A nanobody against a ubiquitin-like domain from Bacillota

A glutamate sits on a helix of the target, its charge right beside a cluster of aromatic and aliphatic side chains. The target is a ubiquitin-like domain-containing protein from Bacillota, and the site runs from this helix across a neighboring strand to the start of the chain.

Target sequence: MEKISVTVKIPALGNTYEFIIPNNMSIGNVQNLIIRILNSEYGISNKCTDVTLFDMSDNTALRLECSCAQLGISDGAKLLLI

Starting nanobody: QVQLVESGGGLVQPGGSLRLSCAASGFTFSSGAMNWVRQPPGKGLEWVSDISSSGGSATYVDSVEGRFTIIRDNDKKMVYLQMTSLKTEDTAVYYCAKDYNDRGKYGLDHEGQGTQVTVSS

This is the structural model for those sequences.
């Protein structure tokens, strides 16, 4: 499967993280993957509930049913999770 | 070199059961979480389940909770997915995937070639 590296800024955690994700995974699944990985690493279970991913290049919310490939989100993209 | 080899897929009827296996080599298996992900026909990849490095904590996507169980055996370097009460929407190629985890860098690092599960009457 094809993967991309994206940078995810997460203000609730005060940090930016790099994620290697399949480009054919829906944004909804990507959000869940991010939360589950960070909860496993940092115990954040109640800090990041009801979040939205944004593309920082144009400040648009990413549609949950679309994949990064479908939205044209490529390797090196900068995303915001709030 | 990291290698993950999935097996145990097949054709089953709705309500049936399967156990998927994943054999791991080429990395420190006990150091990170392992995942199952799947790709239904004509759809994008879906995360299914993960299990902590010790095997003490497992999580599941809502649609499979109560029906699927992820298990790991660190001595044998194996991950399993026990699937019961299978539904047609569980039809997919299932991949075992290794987490990438390096202080601020995360995600799915490697996966195998996948194993096909087909649930059809």
């Amino acid at each position: 499967m094809e993967k991309i590296s994206v940078t995810v800024k997460i203000p609730a955690l005060g940090n930016t993280y790099e994620f290697i994700i399949p480009n054919n995974m829906s944004i909804g699944n990507v959000q869940n993957l991010i939360i589950r990985i960070l909860n496993s690493e940092y115990g954040i279970s109640n800090k990041c509930t009801d979040v939205t991913l944004f593309d920082m290049s144009d400040n648009t919310a990413l549609r949950l049913e679309c994949s990064c490939a479908q939205l044209g989100i490529s390797d090196g993209a900068k995303l915001l999770l709030i | 070199q990291v290698q993950l080899v999935e097996s145990g897929g097949g054709l089953v009827q709705p309500g049936g059961s399967l156990r998927l296996s994943c054999a791991a080599s080429g990395f420190t298996f006990s150091s990170g979480a392992m995942n199952w992900v799947r790709q239904p026909p004509g759809k994008g990849l879906e995360w299914v389940s993960d299990i902590s490095s010790s095997g003490g904590s497992a999580t599941y996507v809502d649609s499979v909770e109560g029906r699927f169980t992820i298990i790991r055996d660190n001595d044998k370097k194996m991950v399993y997915l026990q699937m019961t009460s299978l539904k047609t929407e569980d039809t997919a190629v299932y991949y075992c995937a290794k987490d990438y985890n390096d202080r601020g860098k995360y995600g799915l690092d490697h996966e195998g070639q996948g194993t096909q599960v087909t649930v059809s009457s």

All structures and binding effects here are computed rather than measured, so they may be mistaken. Residues are numbered sequentially along each chain, not by an antibody scheme.

At the start, the backbones of binder Gly104, Tyr106 and Leu108 form hydrogen bonds with the target strand at Glu18 and Ile20. Binder Leu45 rests on target Met1, Pro22, Asn24 and Met25, and binder Glu111 forms a salt bridge with target Lys3. Each step makes one swap in the running best, initially this starting nanobody.

The first swap is Asp109Glu, at a residue that has a backbone hydrogen bond with target Lys3. The result is a predicted loss. The glutamate only grazes Lys3, and contacts shift nearby, with binder Leu108 giving up its backbone bond to target Ile20. Since the charge is unchanged, the extra length may be unsettling the loop.

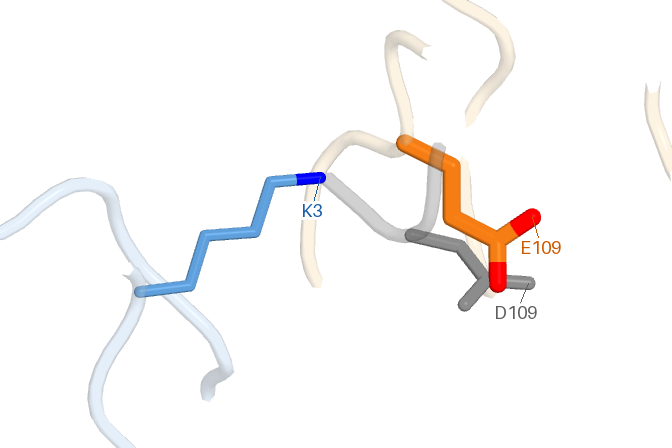
Asp109Glu beside target Lys3, with the old side chain in gray, the new one in orange and target residues in blue. The close-ups each come from a single predicted structure, whose polar contacts are dashed; a bond that most other predictions lack is treated as absent in the text.

Asn101Phe replaces a residue that hydrogen-bonds to the helix glutamate, target Glu41. This swap is expected to hurt. The ring lies against Glu41 but offers no hydrogen bond, probably a poor trade beside a carboxylate.

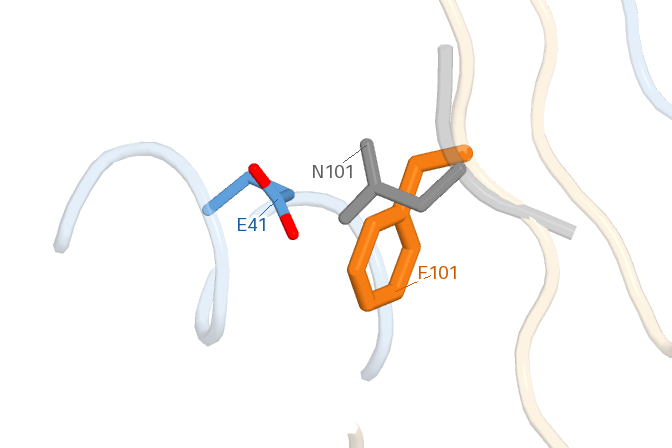
Asn101Phe beside target Glu41.

Leu108Asp changes a residue that bonds to the backbone of target Ile20 and leans on target Pro22 and Leu33. A large loss is predicted. The variant cannot be placed reliably on the target, so its contacts are unknown, but burying a charge against these nonpolar residues would plausibly be costly.

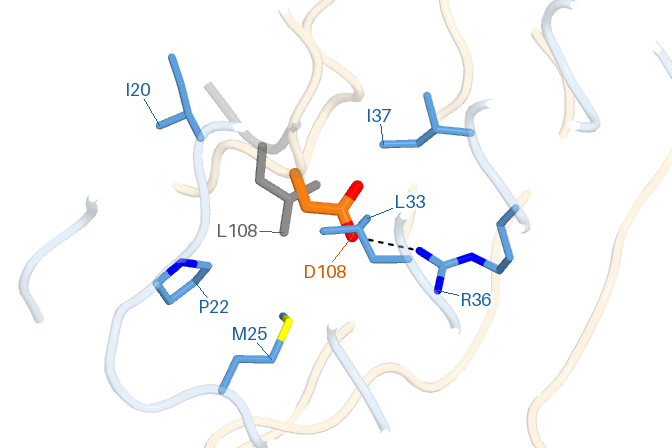
Leu108Asp among target Ile20, Pro22, Met25, Leu33, Arg36 and Ile37.

Lys105Ala shortens a side chain lying against target Glu18. The variant is expected to be a weaker binder. Alanine still touches Glu18, but binder Asn101 loses its hydrogen bond to target Glu41. A larger polar residue may suit the acidic neighbor better.

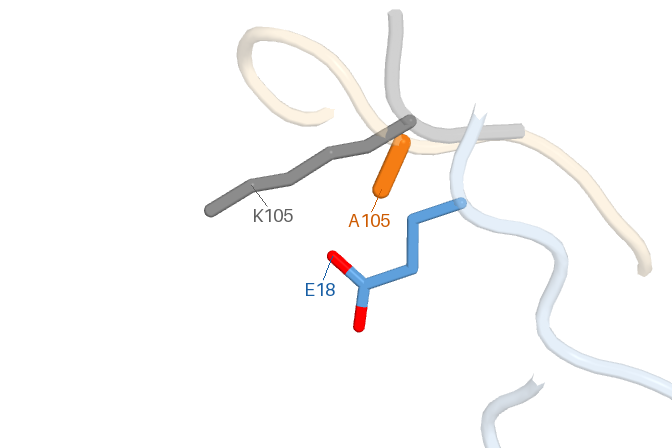
Lys105Ala next to target Glu18.

The next step is Tyr106Val. The tyrosine nestles among target Tyr17, Phe19, Ile37, Leu38, Glu41 and Tyr42, and hydrogen-bonds to Tyr42. The swap brings a predicted loss. Valine keeps the backbone bonds and still meets Phe19, Ile37 and Tyr42, but loses the other packing and the bond to Tyr42. It seems too short to fill the space between strand and helix.

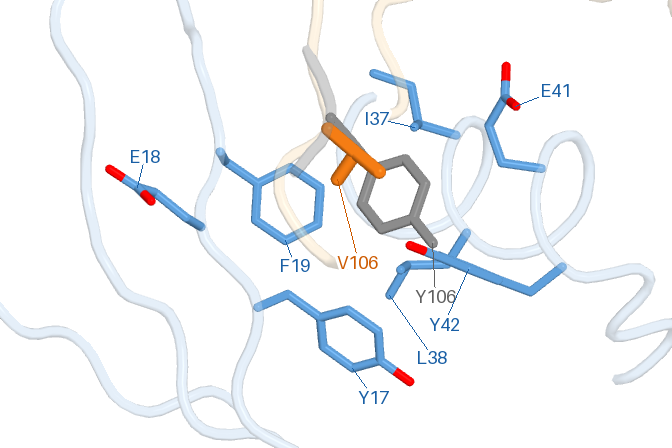
Tyr106Val among target Tyr17, Phe19, Ile37, Leu38, Glu41 and Tyr42.

Asp109Met puts an uncharged chain in place of the aspartate, with its backbone bond to target Lys3. Weaker binding is expected. Methionine hardly reaches Lys3, binder Leu108 parts from target Pro22, and binder Glu111 loses its hydrogen bond to target Met1. As with glutamate, a longer residue appears to disturb its neighbors.

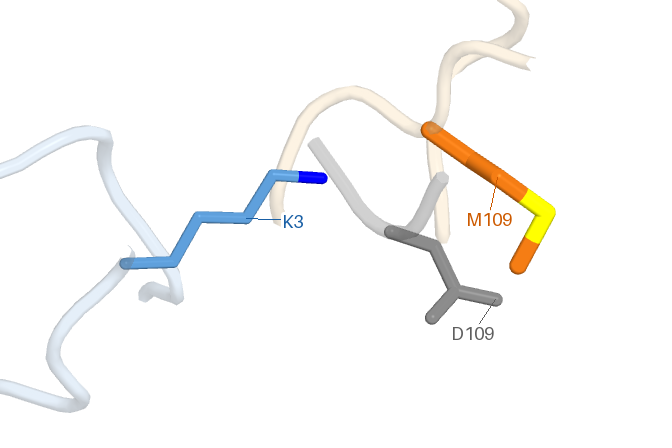
Asp109Met beside target Lys3.

Tyr106Ala removes the ring that spans from target Tyr17 and Phe19 to the helix. This is expected to hurt badly. The backbone bonds survive, but alanine packs only against target Phe19 and Tyr42, suggesting that strand pairing needs a large side chain to support it.

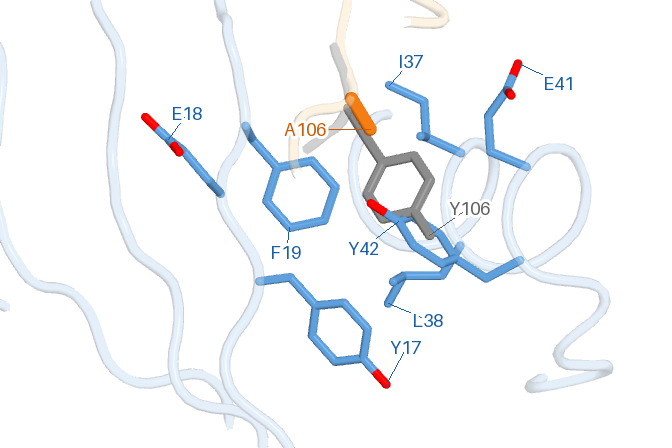
Tyr106Ala among target Tyr17, Phe19, Ile37, Leu38, Glu41 and Tyr42.

Gly107Lys adds a side chain where glycine just brushes target Phe19, Ile20 and Ile37. The predicted loss is large. No dependable model of the complex emerges, though lack of room is a plausible cause: a glycine with little contact may still occupy a tight spot.

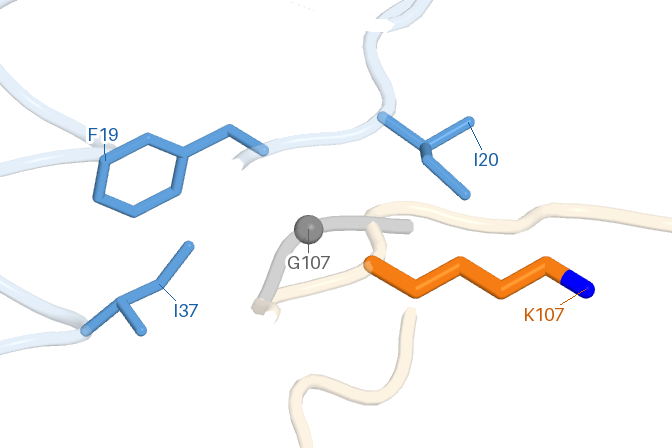
Gly107Lys near target Phe19, Ile20 and Ile37.

Asn101Arg, still made on the starting nanobody, replaces the hydrogen-bond partner of target Glu41. It gives a predicted gain and becomes the running best. Arginine lies against Glu41, forms a salt bridge with it and hydrogen-bonds to target Ser40. The charge pairing probably outweighs the contacts that lapse, between binder Leu108 and target Pro22 and between binder Asp109 and target Lys3.

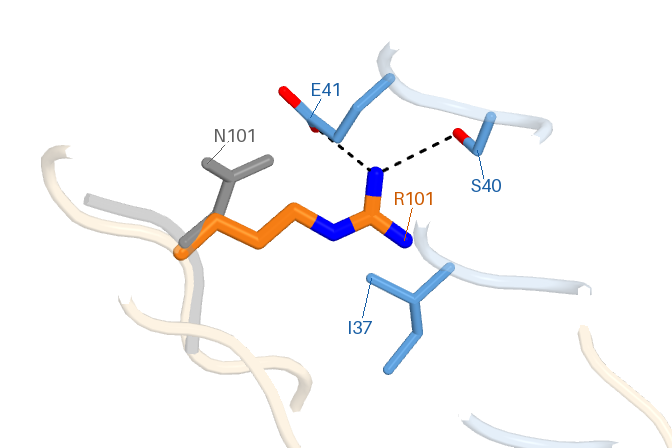
Asn101Arg with target Ile37, Ser40 and Glu41.

With Arg101 carried forward, Lys105His alters the residue resting on target Glu18. Predicted binding is about the same, and lysine stays. Histidine both touches Glu18 and hydrogen-bonds to it, so it apparently supplies a polar partner as alanine cannot.

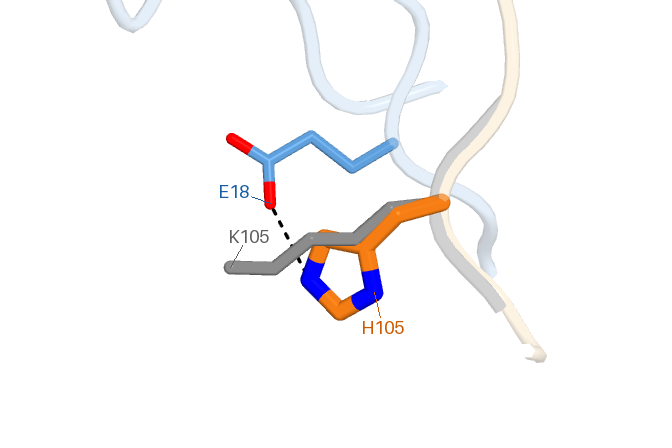
Lys105His next to target Glu18.

Gly104Leu builds on a residue whose only contact is a backbone bond with target Glu18. The variant is expected to be a stronger binder and takes over as the running best. Leucine keeps that bond and settles against target Asn15 and Tyr17, and this added packing is the likely benefit.

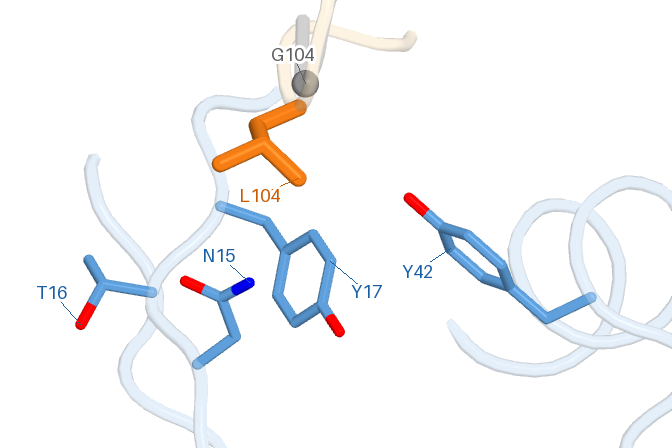
Gly104Leu with target Asn15, Thr16, Tyr17 and Tyr42.

In the design carrying Arg101 and Leu104, His110Pro replaces a residue in faint contact with target Lys3. A large predicted loss follows. Proline meets target Met1, and new salt bridges appear elsewhere, but binder Glu111 loses both its packing and its hydrogen bond with Met1. The rigid ring may bend the backbone away from a useful shape.

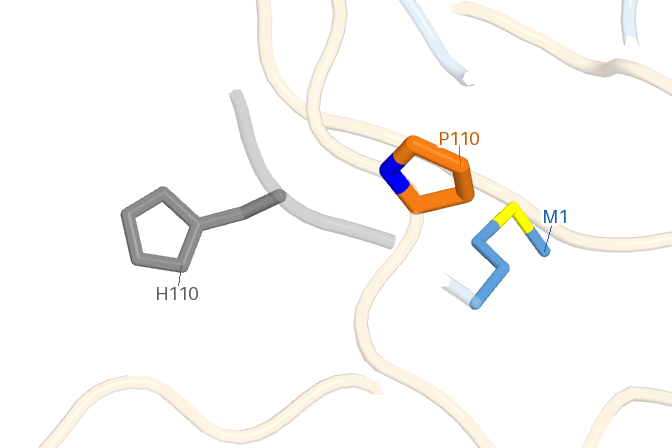
His110Pro beside target Met1.

Asp109Tyr changes an aspartate that by now only skims target Lys3. The variant is expected to be a much weaker binder. Tyrosine skims Lys3 too, so the contacts do not explain the result. A need for a short residue to shape the loop would fit all the swaps made here.

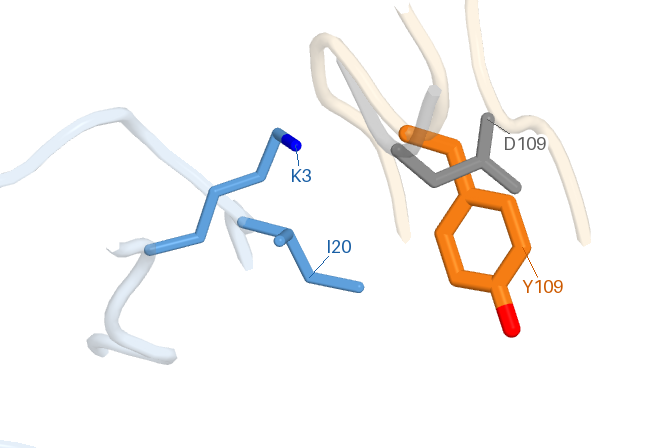
Asp109Tyr near target Lys3 and Ile20.

Gly107Glu places an acid where glycine lightly meets target Phe19, Ile20 and Ile37. It is expected to hurt greatly. Glutamate forms a salt bridge with target Lys3 and presses on Ile20, but binder Tyr100, Tyr106 and Leu108 lose their packing on target Ile20, Tyr42 and Leu33, respectively. With either charge faring poorly here, crowding is the likelier cause.

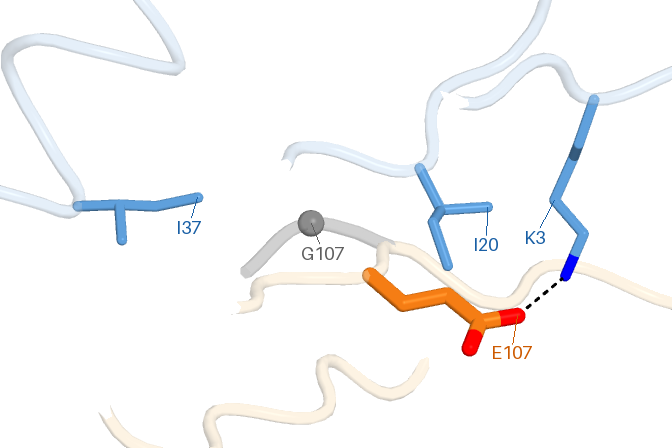
Gly107Glu with target Lys3, Ile20 and Ile37.

Leu108Tyr enlarges the residue that pairs with the backbone of target Ile20 and rests on target Leu33. The outcome is a predicted loss. Tyrosine keeps those contacts, reaches target Pro22 and hydrogen-bonds to target Arg36, yet binder Tyr106 comes away from target Tyr17. The bigger ring may fit only at its neighbor's expense.

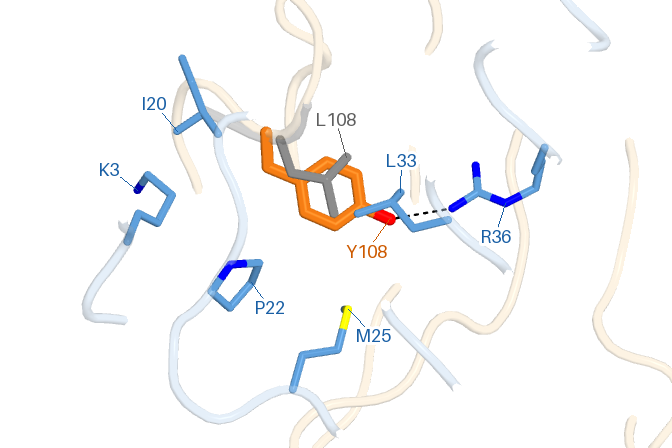
Leu108Tyr among target Ile20, Pro22, Leu33 and Arg36.

Leu104Ile moves a branch in the side chain lying on target Asn15 and Tyr17. Much weaker binding is predicted. Isoleucine retains Tyr17 and the backbone bond to target Glu18 but misses Asn15. That seems little for so large an effect, and branching close to the backbone may also strain the loop.

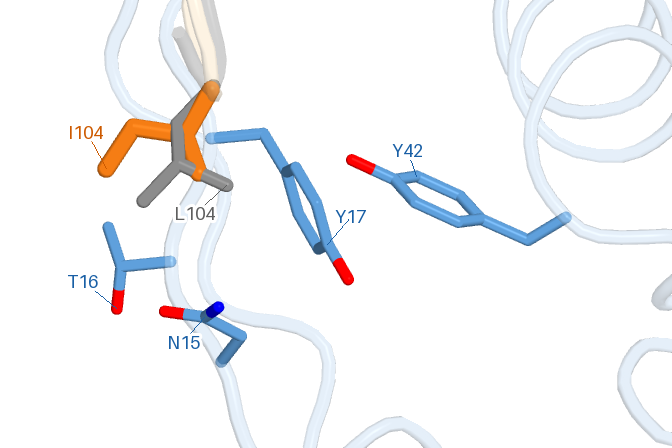
Leu104Ile with target Asn15, Thr16, Tyr17 and Tyr42.

Leu108Gly strips away the side chain that covers target Leu33, next to the backbone bond with target Ile20. This brings a large predicted loss, and the variant finds no trustworthy placement. Taken with aspartate and tyrosine, it suggests that the position needs a nonpolar side chain of moderate size.

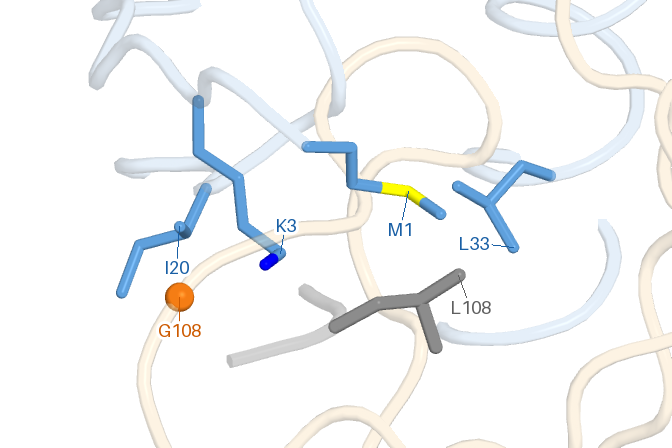
Leu108Gly, laid onto the earlier design's pose, with target Met1, Lys3, Ile20 and Leu33.

Tyr106Val is now made alongside Arg101 and Leu104, again replacing the ring lodged between the target's strand and helix. Here it is expected to hurt severely. Valine keeps the backbone bonds but once more loses target Tyr17, Leu38 and Glu41, along with the hydrogen bond to Tyr42. The gains nearby apparently cannot stand in for a filled pocket.

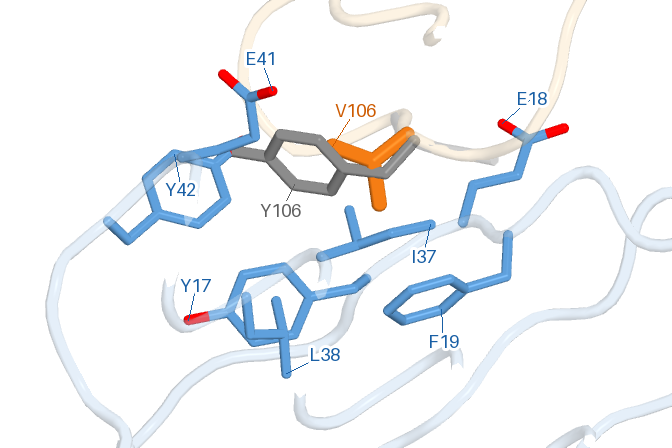
Tyr106Val among target Tyr17, Phe19, Ile37, Leu38, Glu41 and Tyr42.

The best design overall carries Asn101Arg and Gly104Leu. It is expected to be a much stronger binder than the start, although its modelled interface is only moderately confident.

Final nanobody: QVQLVESGGGLVQPGGSLRLSCAASGFTFSSGAMNWVRQPPGKGLEWVSDISSSGGSATYVDSVEGRFTIIRDNDKKMVYLQMTSLKTEDTAVYYCAKDYRDRLKYGLDHEGQGTQVTVSS

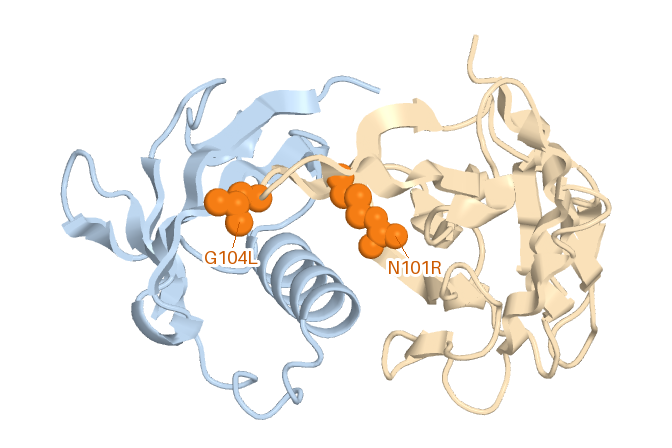
The final complex, with the target in pale blue, the binder in pale orange and the side chains from Asn101Arg and Gly104Leu as orange spheres.

Against this target, the predictions favor a binder loop that pairs its backbone with target Glu18 and Ile20 and fits side chains closely around them. On the binder, that means tyrosine at 106 to fill the pocket between strand and helix, leucine at 108 against target Leu33, and leucine at 104 over target Asn15 and Tyr17. Arginine at 101 suits target Glu41, while lysine or histidine at 105 serves beside target Glu18. Binder Leu45 and Glu111 hold the end of the site around target Met1, though no swap tests them.

The predictions also favor keeping binder Gly107 and Asp109, despite their sparse contacts. They argue against shrinking 106, putting a tiny, acidic or bulky residue at 108, and using phenylalanine at 101, isoleucine at 104, alanine at 105 or proline at 110. A new salt bridge or hydrogen bond is not expected to pay if it displaces the packing at the center of the site.